Nanobody substitutions against a Listeria OsmC family peroxiredoxin

The starting design is a nanobody that lies across strands of a Listeria OsmC family peroxiredoxin, with its CDR3 reaching a neighboring helix. All structures and binding outcomes here come from computation, and none is measured. Numbering is sequential along each chain, not an antibody scheme.

Target: MTKPLKLVYTENGFDTGDLLIDDKMTAHTPADLMLMSIASCSAIVFRNILRKKRVDFTDLWVDATMERIPEEENRISAIHLHFKITGSHLDPHPLEKALKLTPKYCSMVRSVKKSIIVDESLEIMP

Starting design: QVQLQESGGGLVQAGGSLRLSCAASGSLGDDNTVGWYRQAPGKQREFVAISLDDLSNYAGSVKGRFTISRDNAKNTVYLQMNSLEPEDTAVYYCNVLRRHTRYWGQGTQVTVSA

The binder's CDR2 covers target I117, while CDR1 and CDR3 meet at target D119. Each variant is compared with the parent, the best design up to that point.

What follows from T to S at position 33 and L to D at position 97? Binder T33 hydrogen-bonds to target D119, and binder L97 rests against D119 and S121.

Prediction: The variant is expected to be a much weaker binder, and it has no reliable placement. A new carboxylate beside D119 may be repelled.

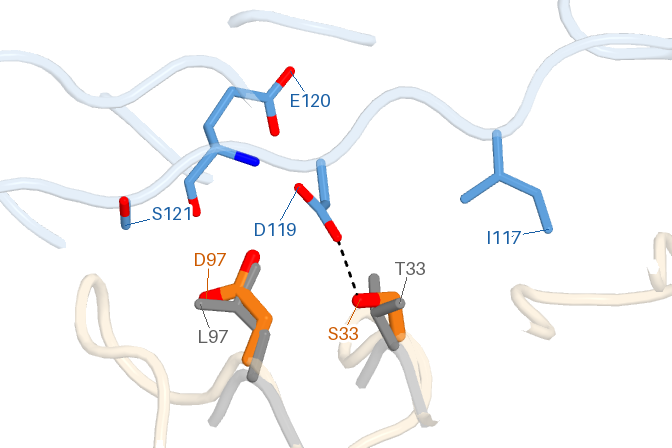
T33S and L97D near target D119 and S121, with old side chains gray, new ones orange and target residues blue. Dashes in these pictures mark polar contacts in a single prediction; the discussion ignores those that don't recur across predictions.

How do L to P at position 52 and N to G at position 57 fare? In CDR2, L52 touches target I117, while N57 hydrogen-bonds to target R75 and the backbone of S77 and S115.

Prediction: The pair is expected to reduce affinity sharply. The binding mode becomes uncertain, perhaps because proline and glycine alter the loop's shape while removing contact surface.

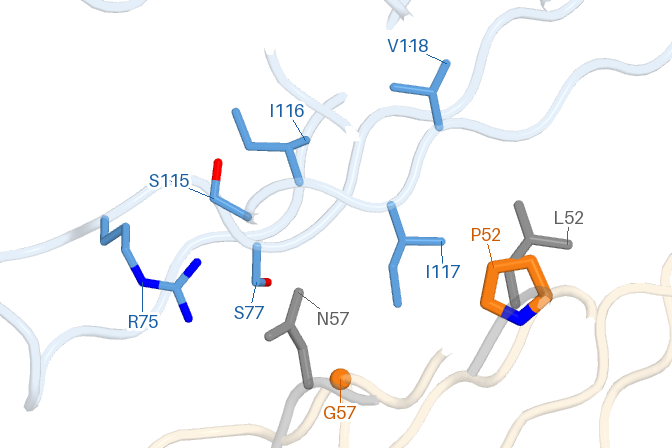
L52P and N57G near target R75, S77, S115 and I117.

What about I to W at position 50 and S to I at position 51? Binder I50 sits against target A78 and I117, and S51 only grazes I117.

Prediction: The predicted effect is strongly negative, with no dependable pose. The larger side chains may not fit against the strands.

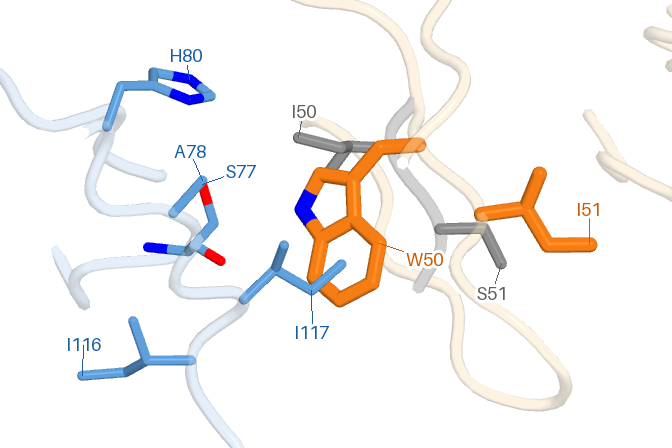
I50W and S51I, laid onto the parent's pose, near target A78 and I117.

What comes of L to M at position 55 and L to R at position 97? Binder L55 lies along target K114 through I117, and L97 meets D119 and S121.

Prediction: This is expected to hurt binding badly, and no clear pose emerges. Arginine could complement D119 in charge, so shape may matter more here, though methionine could also be responsible.

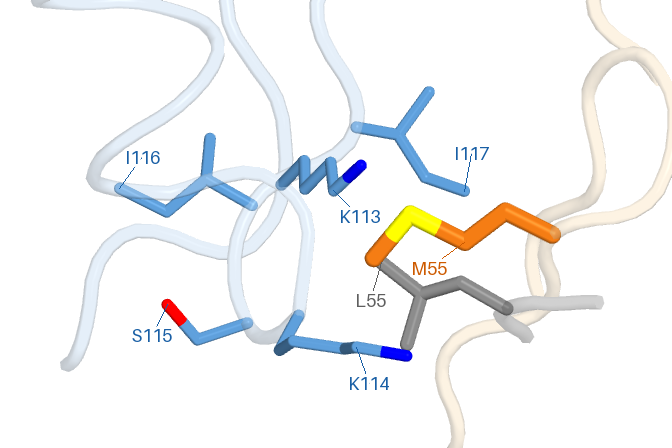
L55M beside target K114 through I117.

How does the binder respond to I to N at position 50 and H to V at position 100? I50 contacts target A78 and I117. H100 nestles among target E96, L99, K100 and S121, hydrogen-bonds to the backbone of E96 and E120, and pairs backbones with L122.

Prediction: A much weaker binder is expected, with its position unresolved. A polar asparagine may suit the nonpolar I117 patch poorly.

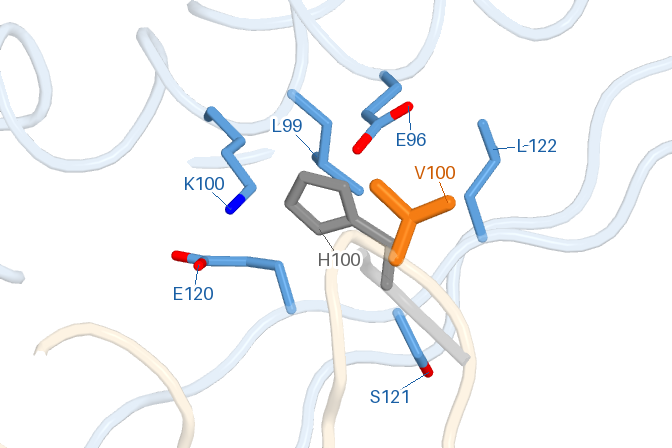
H100V among target E96, L99, K100 and L122.

What happens with D to W at position 31 and H to D at position 100? Binder D31 forms a salt bridge with target K100, and H100 sits between the target's helix and strand.

Prediction: The substitutions are expected to reduce affinity. W31 finds no lasting contact, and D100 keeps only its contacts with L122. Losing the salt bridge and placing an acid near target E96 probably both cost something.

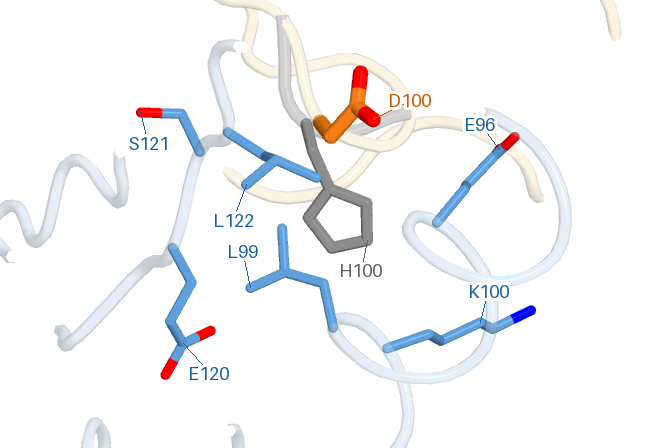
H100D near target E96, K100 and L122.

What is the effect of L to I at position 52 and Y to L at position 58? Binder L52 touches target I117, and Y58 brushes target I69.

Prediction: The predicted effect is negative. Both new residues keep similar contacts, but binder L55 loses target I116, hinting at a shift in CDR2.

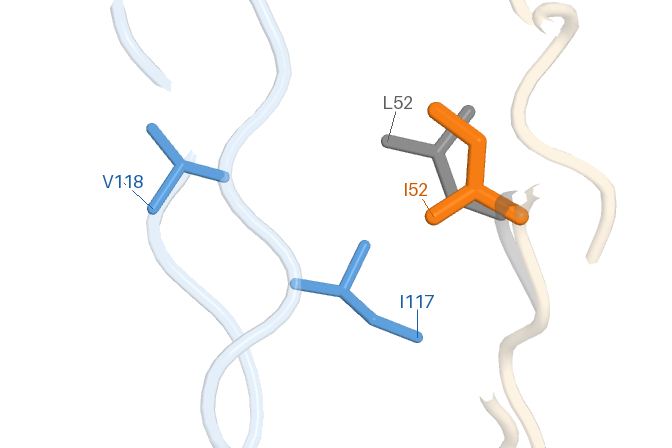
L52I beside target I117 and V118.

How do L to I at position 97 and R to K at position 102 compare with the parent? Binder L97 contacts target D119 and S121. R102 lies against target H80, hydrogen-bonds to it and forms a salt bridge with D119.

Prediction: The variant is expected to be a weaker binder, and its pose is uncertain. Lysine keeps the charge but may not span H80 and D119 as arginine's broad tip does.

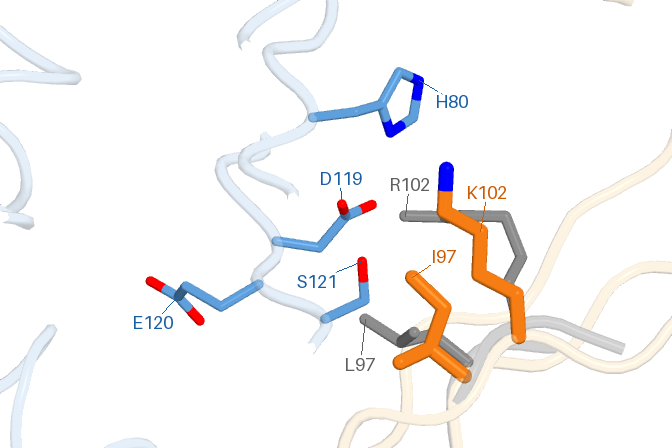
L97I and R102K near target H80, D119 and S121.

What results from Y to I at position 58 and H to V at position 100? Binder Y58 skims target I69, while H100 contacts the helix at E96, L99 and K100 and the strand at E120 through L122.

Prediction: The pair is expected to enhance affinity, and it becomes the parent. V100 fits against E96, L99 and L122 and keeps the backbone pairing, while I58 still only skims I69. Binder Y37 gains a hydrogen bond to target H80, and binder K63 no longer sits close to the like charge of target R75. Valine may suit the leucines, and its acceptance here points to N50 as the earlier problem.

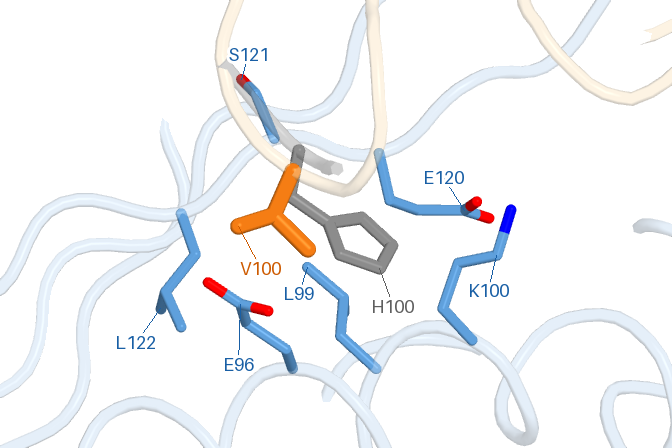
H100V beside target E96, L99 and L122.

What do N to S at position 57 and R to K at position 99 do? Binder N57 hydrogen-bonds to target R75, S77 and S115, and R99 forms a salt bridge with target E96.

Prediction: They are expected to hurt binding. S57 makes only glancing contacts, K99 touches E96 without a salt bridge, and binder F47 loses S77. Polar bonds seem to be surrendered with little in return.

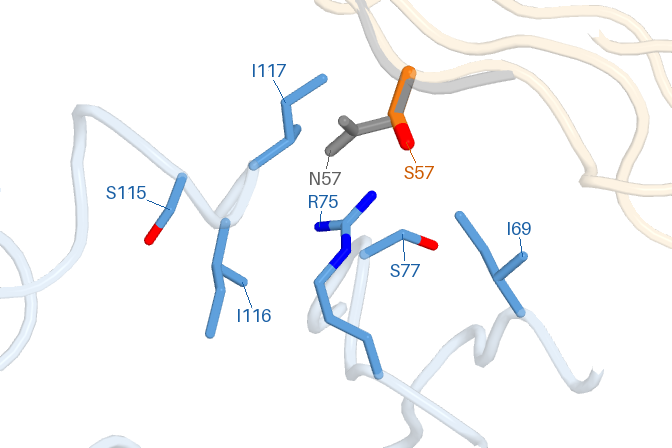
N57S near target R75, S77, S115 and I117.

And N to V at position 57 with R to P at position 99? Again, N57 supplies hydrogen bonds around target S77, and R99 pairs with target E96.

Prediction: A stronger binder is expected, and both substitutions carry forward. V57 settles against S77 and I117, P99 meets E96 and K100, and binder N32 gains a hydrogen bond to K100, although F47 loses S77 and I50 loses A78. Nonpolar contact and a stiffer CDR3 may outweigh the lost polar bonds.

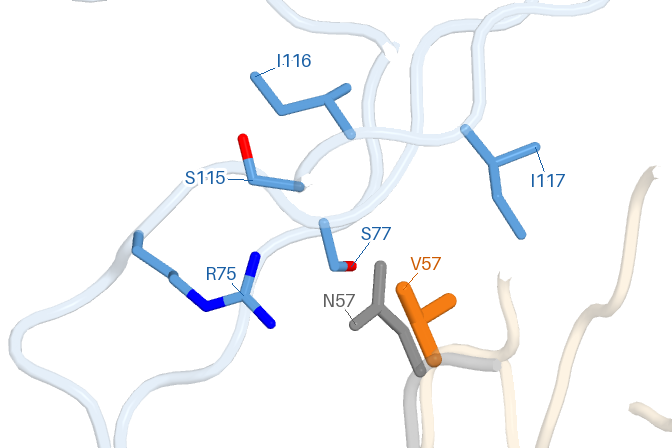
N57V near target S77 and I117.

Where do I to L at position 58 and L to I at position 97 lead? Binder I58 is at the fringe near target I69, and L97 rests on target D119 through S121.

Prediction: Affinity is expected to fall steeply, and the model cannot place the binder with confidence. Both substitutions have appeared in predicted losses before, so branching may matter at either site.

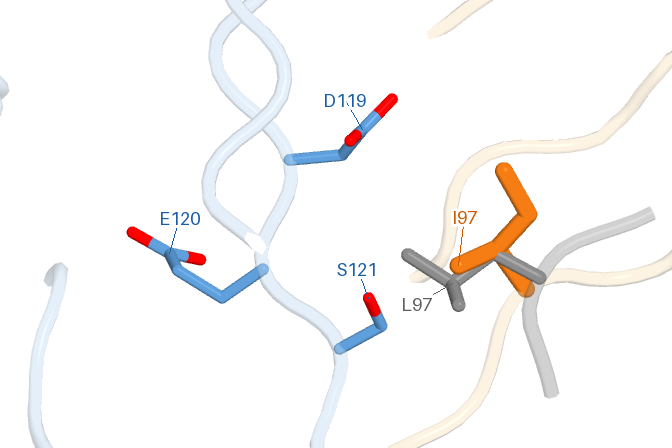
L97I beside target D119, E120 and S121.

What follows from L to V at position 55 and R to G at position 102? Binder L55 covers target K114 through I117, and R102 links target H80 and D119.

Prediction: The predicted effect is heavily negative, with no settled pose. Shortening both side chains probably removes support at separate parts of the interface.

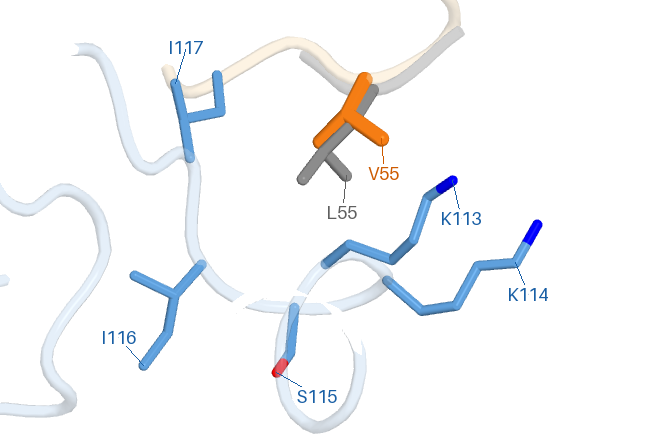
L55V beside target K114 through I117.

How do L to K at position 52 and R to I at position 98 fare? Binder L52 contacts target I117, while R98 has no persistent target contact.

Prediction: This is expected to help binding, and the variant becomes the parent. K52 retains I117 and adds a hydrogen bond to the backbone of target V118, while I98 stays uninvolved. At target K100, binder D31 trades a backbone hydrogen bond for a salt bridge, and N32 and P99 lose their contacts. Lysine plausibly offers both a nonpolar stem and a bonding tip, though I98 may contribute indirectly.

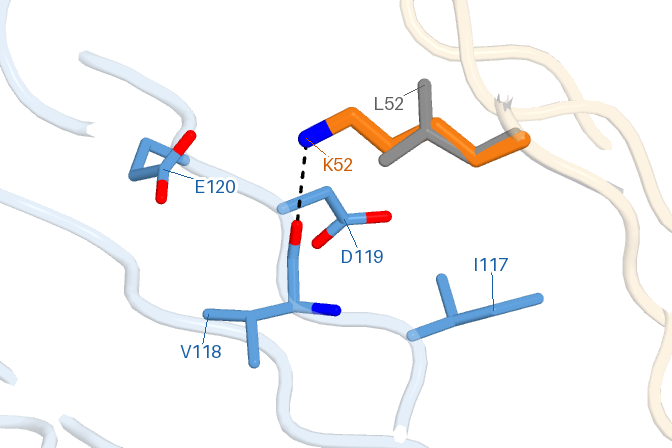
L52K near target I117 and V118.

What about V to Q at position 100 and R to H at position 102? Binder V100 sits among target E96, L99, K100 and L122, and R102 bonds to target H80 and D119.

Prediction: The variant is expected to be a far weaker binder. Q100 keeps E96, L99 and the backbone pairing but loses its other contacts. H102 scarcely reaches H80 or D119, and binder Y37 loses its hydrogen bonds to target E67 and H80. Histidine is probably too short to replace arginine.

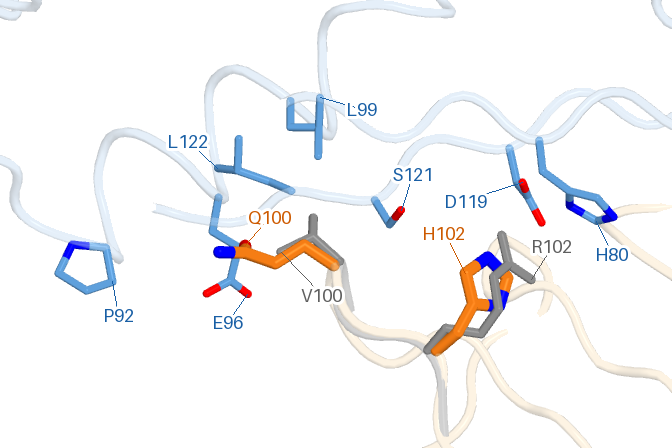
V100Q and R102H near target H80, E96, L99, D119 and L122.

What happens with T to L at position 33 and R to I at position 102? Both old binder residues bond to target D119, and R102 also holds H80.

Prediction: The pair is expected to reduce affinity greatly. L33 touches D119 without a hydrogen bond, and I102 contacts only S121. Binder Y37 again loses its bonds, and F47 loses target I69. Stripping D119 of polar partners is a likely cause.

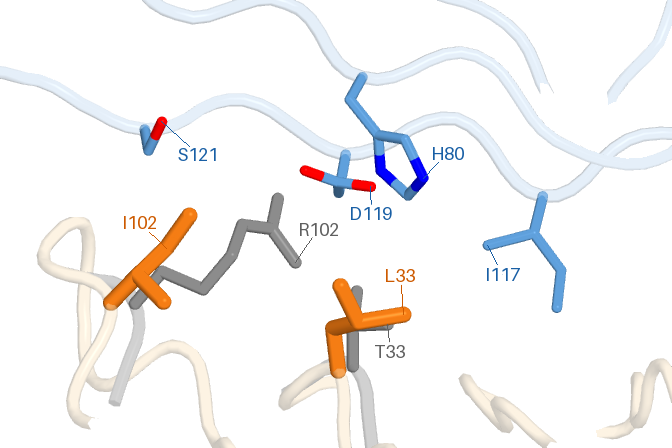
T33L and R102I near target H80, D119 and S121.

The best design overall carries L52K, N57V, Y58I, R98I, R99P and H100V. It is expected to be a much stronger binder than the start, and its interface is predicted with confidence.

Final design: QVQLQESGGGLVQAGGSLRLSCAASGSLGDDNTVGWYRQAPGKQREFVAISKDDLSVIAGSVKGRFTISRDNAKNTVYLQMNSLEPEDTAVYYCNVLIPVTRYWGQGTQVTVSA

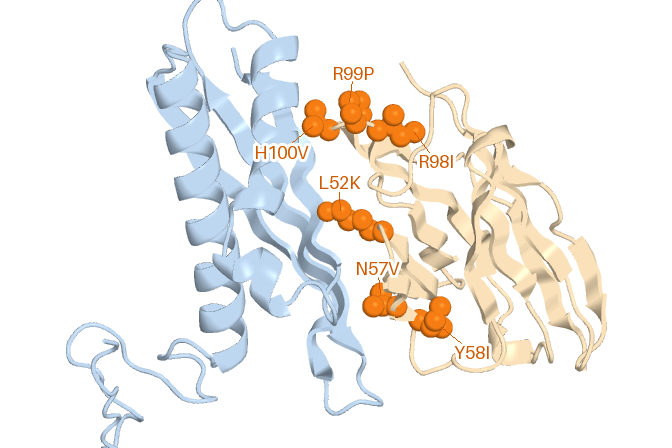
The final complex, with the target pale blue, the binder pale orange and side chains that differ from the start as orange spheres.

Because substitutions come in pairs, preferences at single positions remain inferences. Around target I117, the predictions favor nonpolar contact from binder I50, L55 and V57, with K52 also reaching the V118 backbone. At target D119 and H80, they favor a polar network of T33, R102 and framework Y37, with L97 alongside. At the helix, they favor an acidic D31 facing target K100, a compact P99, and a small nonpolar V100 against target L99 and L122.

The predictions argue against bulk or polarity at binder position 50, proline at 52, very small residues at 57, and acids near target D119 or E96. Every variant that replaces T33, I50, L55, L97 or R102 is predicted to bind less well, even when the replacement is chemically similar.